Nanobody substitutions at a bacterial peroxiredoxin surface

The target, a bacterial thioredoxin-dependent peroxiredoxin: MTSLSVGDKAPHFVLPSNDEQEISLLALGGSKIVLYFYPKDDTSGCTAEAINFSSLKADFDEESTILIGISPDSIASHKKFHQKHNLSITLLADESKEVLKSYDVWKEKSMFGKKYMGVVRTTFLIDEKGIIAQIWKPVTLKNHAQSVLKMVKSLKQ

The starting nanobody: QVQLQESGGGTVQPGGSLKLSCSAAPEDWLDIDANGWFRQAPGQEREFVAGIIWSLDKTYYADSVKGRFTISRDNAMNAVYLQMNSVKAEDTAVYYCAAGLDNQVATSGREYLYWGQGTQVTVSS

The site took in the target's Lys109 to Tyr116 stretch, with hydrophobic Met111 and Phe112, plus Pro39 to Ala48, Arg121 and Pro138 to Lys142. Numbering is sequential along each chain, not an antibody scheme. All structures and binding outcomes here were computed, not measured.

1. W29Q, D31E and T107Y came first. In CDR1, Trp29 grazed target Ser44, while Asp31 packed on target Thr140 and hydrogen-bonded to the Leu141 backbone. CDR3 Thr107 had no steady contact. Predicted affinity rose, making this the working design. Glu31 kept the bond and packed on Leu141, and binder Asn103 gained a bond to the target's Arg121 backbone. Glutamate's reach may have helped, though it was not tested alone.

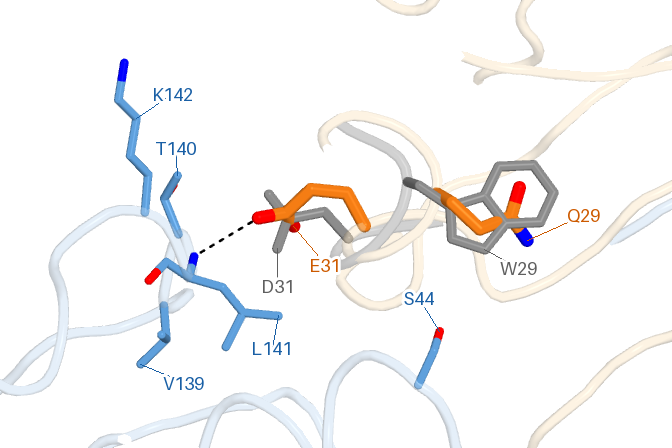
D31E and W29Q near target Ser44 and Val139 to Lys142, with old side chains gray, new ones orange and target residues blue. Each close-up shows one of several predicted models, with close polar atoms joined by dashes; the text counts only contacts that most of the models share.

2. S55I and L113F changed CDR2 Ser55, which brushed target Pro39 and Lys40, and CDR3 Leu113, which brushed target Met111 and Phe112. The modelled interaction got weaker. Both replacements packed against those same neighbors, so closer contact alone was apparently not enough.

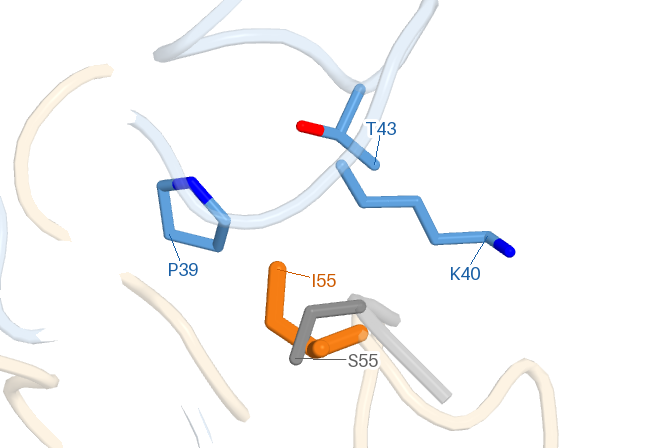
S55I with target Pro39, Lys40 and Thr43.

3. G51H and G100H replaced glycines in CDR2 and CDR3 that lightly touched target Phe112 and Met111, respectively. The predicted loss was large. The histidines packed on those residues, but binder Phe48 lost Phe112 and binder Glu111 stopped packing on target Ser110. The rings probably crowded their neighbors.

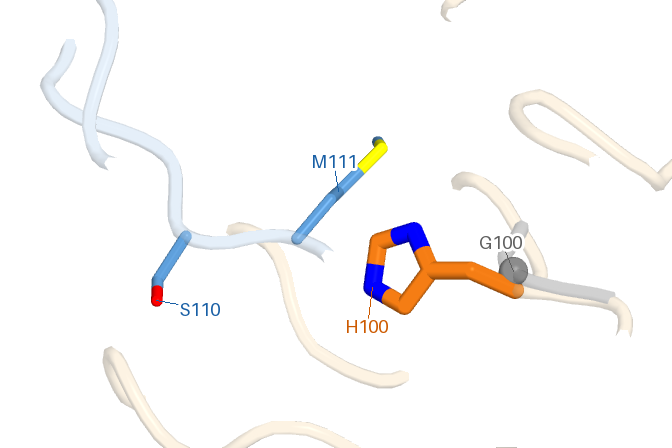
G100H beside target Ser110 and Met111.

4. N35D and N103Y altered binder Asn35, marginally touching target Phe112, and Asn103, which packed on target Arg121 and Pro138 and bonded to the Arg121 and Val139 backbones. Predicted affinity held about level, and neither was kept. Tyr103 packed on target Pro138 and Thr140, perhaps offsetting the lost bonds.

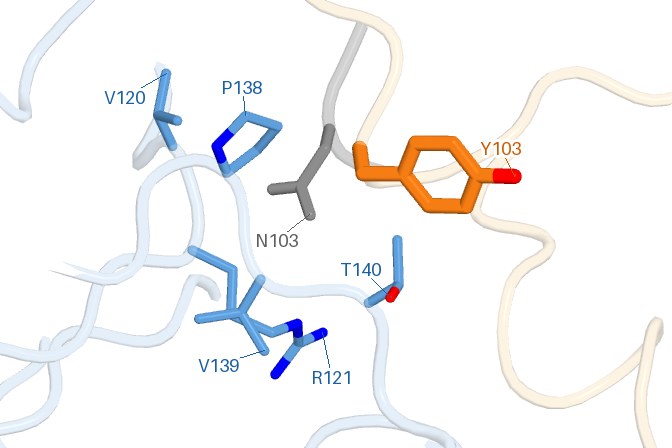
N103Y among target Val120, Arg121 and Pro138 to Thr140.

5. L30V and W54E involved CDR1 Leu30, resting on target Ser44 and Ala48, and CDR2 Trp54, skimming target Lys40 and Thr43. The pair was predicted to stabilize the complex and joined the working design. Val30 packed on target Ala48 and Leu141. Glu54 packed on Thr43 and hydrogen-bonded to Ser44's side chain and backbone, while framework Arg73 and Asn75 also reached Ser44. Binder Asn103 traded its backbone bonds for one to target Thr140. A carboxylate plausibly suited the polar Ser44 patch better than an indole did.

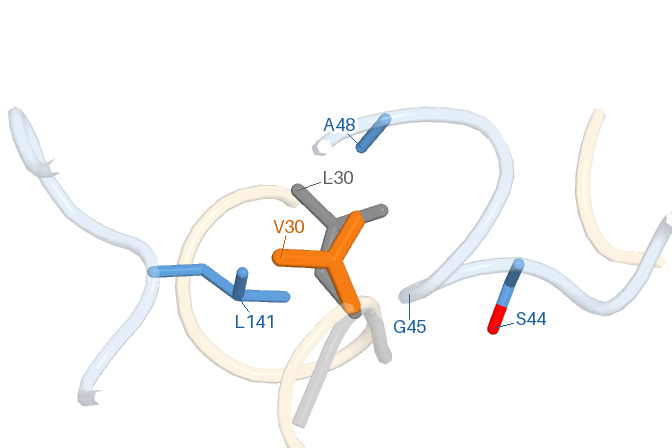
L30V near target Ser44, Gly45, Ala48 and Leu141.

6. G36D and Y60K put charges at binder Gly36, just touching target Phe112, and Tyr60, which lay against target Lys114. Predicted affinity fell sharply, and the complex could not be modelled with confidence. Burying aspartate near Phe112, or facing lysine with lysine, could have been responsible.

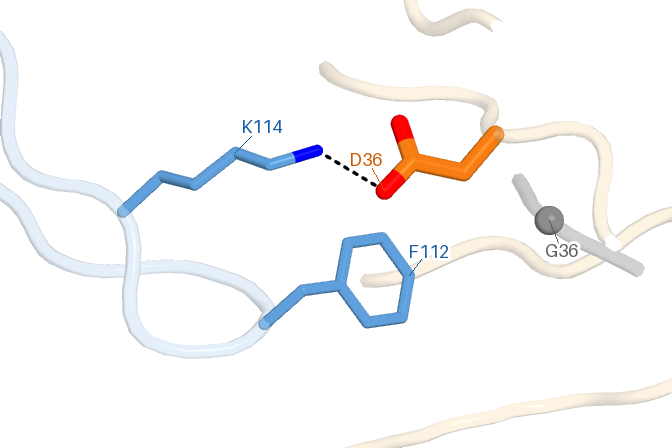
G36D with target Phe112 and Lys114.

7. I53L and L113I swapped isomers at binder Ile53, packed on target Met111, Phe112 and Tyr116, and Leu113, now on Met111. The modelled interaction was essentially unchanged, and the working design stood. Leu53 lost Phe112 while Ile113 moved onto it, so the changes may have balanced.

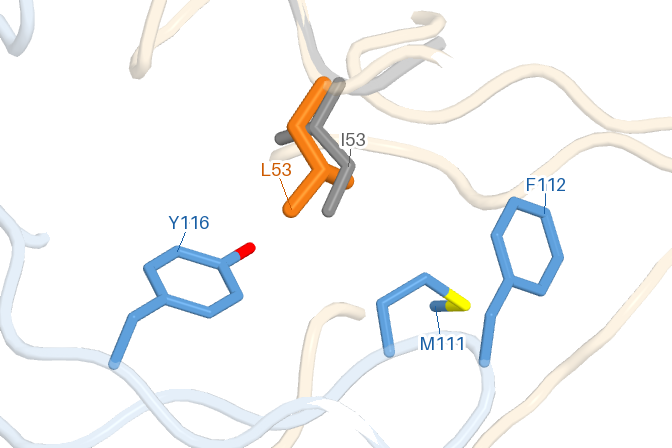
I53L against target Met111, Phe112 and Tyr116.

8. S55Y, G100F and Y107K changed binder Ser55, near target Pro39, Lys40 and Thr43; Gly100, near target Met111; and Tyr107, now resting on target Lys107. A large predicted loss followed. Tyr55 hydrogen-bonded to target Lys109 and Tyr116, Phe100 packed on Met111, and the new lysine found no steady partner. The nanobody shifted, possibly pushed by the rings, and its Asp102 lost a salt bridge to target Arg121.

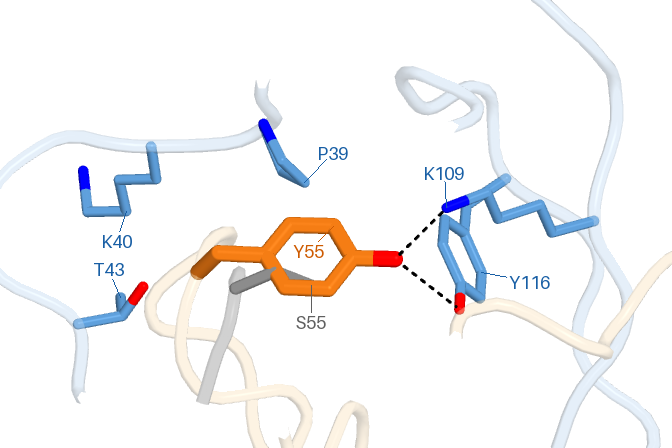
S55Y with target Pro39, Lys40, Thr43, Lys109 and Tyr116.

9. A34L and I52V changed binder Ala34, nestled against target Met111 and Phe112, and Ile52, which grazed Phe112. The modelled interaction got much weaker. Both positions kept their contacts, but binder Glu111 lost its bonds to target Ser110 and the Gly113 backbone. The larger leucine may have nudged that loop away.

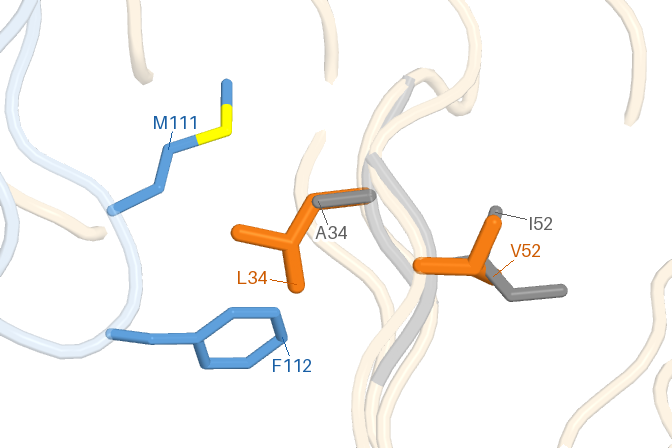
A34L and I52V beside target Met111 and Phe112.

10. Q29W and Y107W placed tryptophans at binder Gln29, barely reaching target Ser44, and Tyr107, which packed on target Lys107. This gave a predicted gain, and both were carried forward. The restored Trp29 only brushed Ser44, and Trp107 only brushed target Glu108, so the contacts did not explain it.

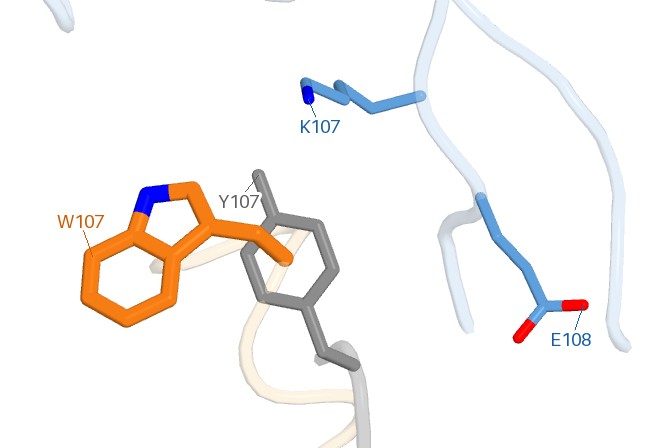
Y107W near target Lys107 and Glu108.

11. N35D and N103D revisited binder Asn35, at the edge of target Phe112, and Asn103, now packed on target Pro138 and bonded to Thr140 and the Val139 backbone. Predicted affinity fell. Asp103 lost the Val139 bond, and binder Glu111 lost its bond to target Ser110. Aspartate lacks the amide's hydrogen-bond donor and offers no ring in compensation, which might explain the contrast with variant 4.

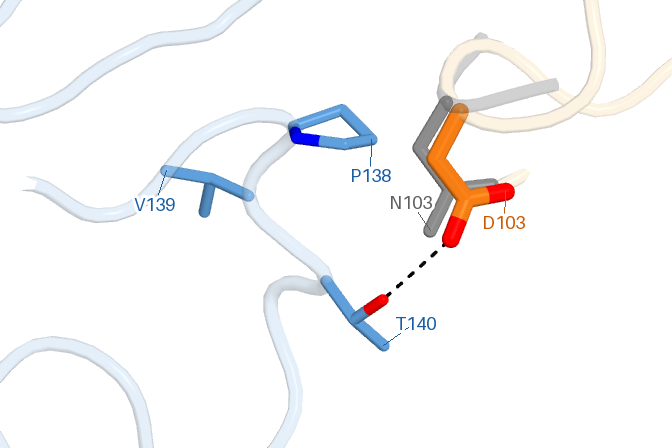
N103D beside target Pro138, Val139 and Thr140.

12. V30D and N35V changed binder Val30, packed on target Ala48 and Leu141, and Asn35, grazing target Phe112. With little predicted change, neither was adopted. Asp30 bonded to target Ser44 but left Leu141, and binder Glu31 lost a bond to the target's Lys142 backbone, seemingly an even trade.

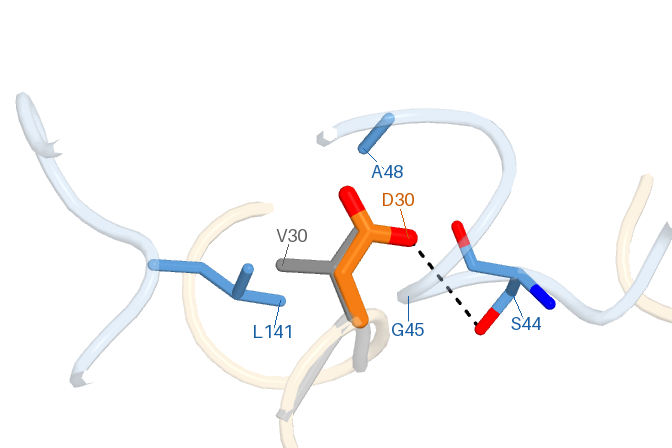
V30D with target Ser44, Gly45, Ala48 and Leu141.

13. G100Y and G109K replaced CDR3 glycines lightly touching target Met111 and Ser110, respectively. They were predicted to destabilize the complex. The lysine made no lasting contact. Tyr100 packed on Met111 and Phe112 and bonded to the latter's backbone, but binder Ile53 lost Met111 and binder Glu111 lost its Ser110 bond, suggesting crowding again.

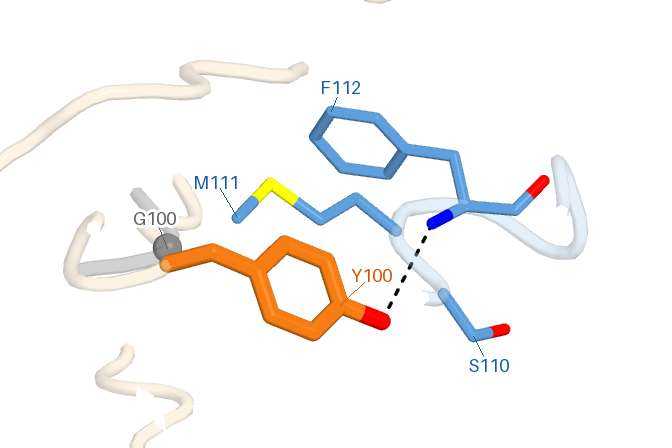
G100Y against target Ser110, Met111 and Phe112.

14. G51E, E54H and E111S altered binder Gly51, near target Phe112; Glu54, bonded to target Ser44; and Glu111, bonded to target Ser110 and the Phe112 and Gly113 backbones. Predicted affinity dropped steeply. Glu51 pressed a charge against Phe112, His54 lost the Ser44 bonds, and Ser111 held no steady contact. Any of these could have contributed.

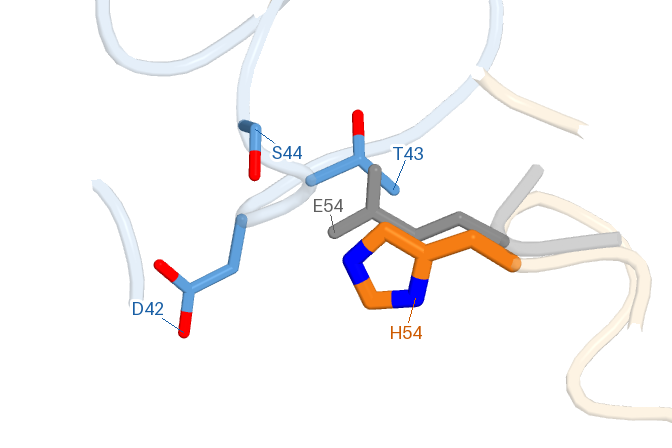
E54H near target Asp42, Thr43 and Ser44.

15. E54H, S55Y and L56I changed CDR2, where Glu54 held target Thr43 and Ser44, Ser55 skimmed target Pro39, Lys40 and Thr43, and Leu56 lay on target Tyr116. The result was a predicted loss. Ile56 retained its contact, and Tyr55 reached target Cys46 and bonded to Arg121. His54 bonded to Ser44's backbone but not its side chain, a possible cost alongside the bulk at 55.

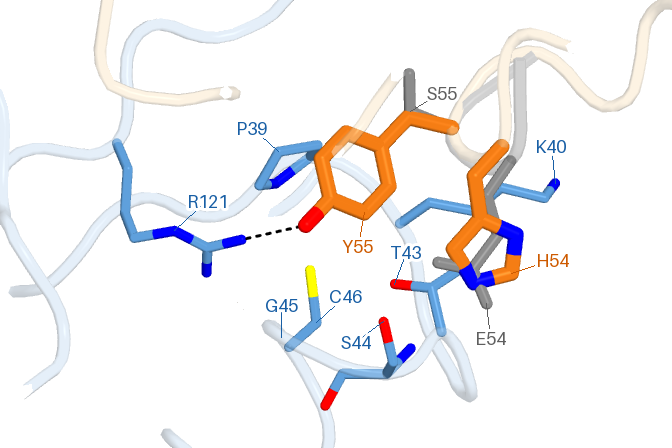
S55Y and E54H with target Pro39, Lys40, Thr43 to Cys46 and Arg121.

16. I53Y, S55R and E111R replaced binder Ile53, on target Met111, Phe112 and Tyr116; Ser55, near target Pro39; and Glu111, bonded to the target's Ser110 to Gly113 turn. The modelled interaction became far weaker. Tyr53 added contacts, but Arg55 sat close to target Lys109 and Arg121, and the arginine at 111 had no steady partner. Repulsion and lost hydrogen bonds were likely causes.

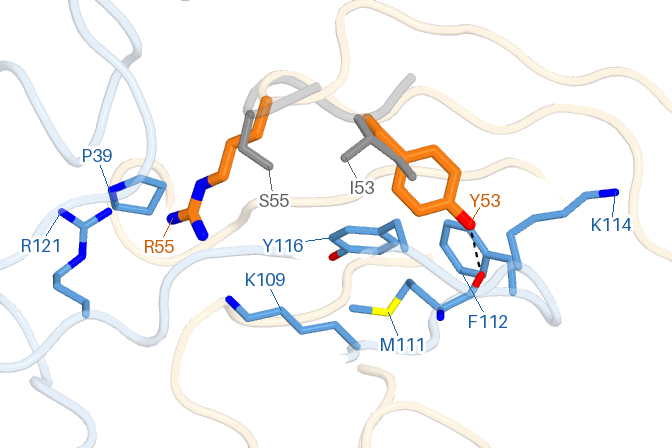
I53Y and S55R with target Pro39, Lys109, Met111, Phe112, Lys114, Tyr116 and Arg121.

17. Y60V, D102E and L113I changed binder Tyr60, on target Lys114; Asp102, salt-bridged to target Lys109 and Arg121; and Leu113, on target Met111. Predicted affinity declined. Val60 scarcely reached Lys114, Glu102 bridged only Arg121, and Ile113 moved to Phe112. Since L113I also appeared in neutral variant 7, the other substitutions seemed likelier causes.

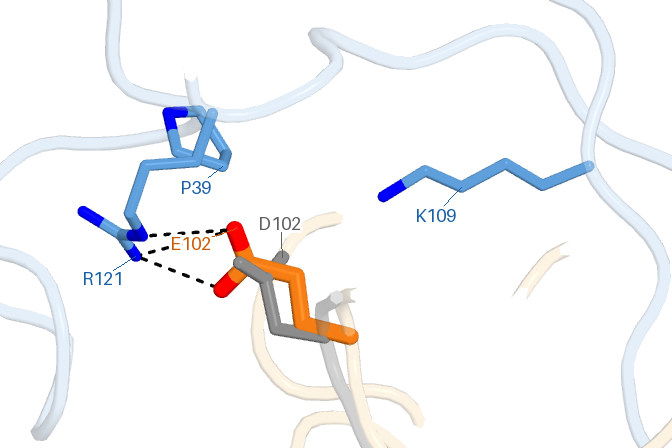
D102E near target Pro39, Lys109 and Arg121.

Variant 10 was the best overall, with a confidently modelled interface and far higher predicted affinity than the start, from which it differed by L30V, D31E, W54E and T107W.

Its sequence: QVQLQESGGGTVQPGGSLKLSCSAAPEDWVEIDANGWFRQAPGQEREFVAGIIESLDKTYYADSVKGRFTISRDNAMNAVYLQMNSVKAEDTAVYYCAAGLDNQVAWSGREYLYWGQGTQVTVSS

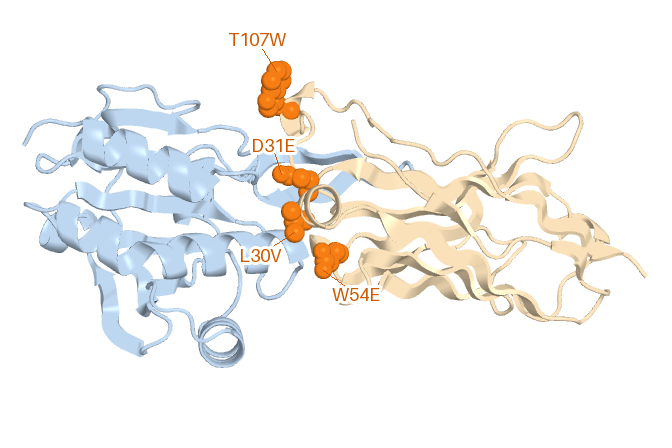
The final complex, with the target pale blue, the nanobody pale orange and side chains that differ from the start as orange spheres.

With the caveat that substitutions were always tested in groups, the predictions favored a snug hydrophobic cradle for target Met111 and Phe112, built from binder Ala34, Phe38, Phe48, Ile53 and Leu113, with Leu56 on target Tyr116 and Tyr60 on target Lys114. Around it they favored well-placed acids: Glu31 at the target's Leu141 and Lys142 backbone, Glu54 at Ser44, Asp102 between Lys109 and Arg121, and Glu111 at the Ser110 to Gly113 turn. A neutral residue such as Asn103 suited the target's Pro138 to Thr140 loop, while binder position 30 tolerated valine or aspartate.

The predictions argued against enlarging binder positions 34, 36, 51, 55 and 100, placing charge against target Phe112, or pointing positive side chains at the target's lysines and Arg121. Added packing generally accompanied a predicted loss when it displaced contacts already there.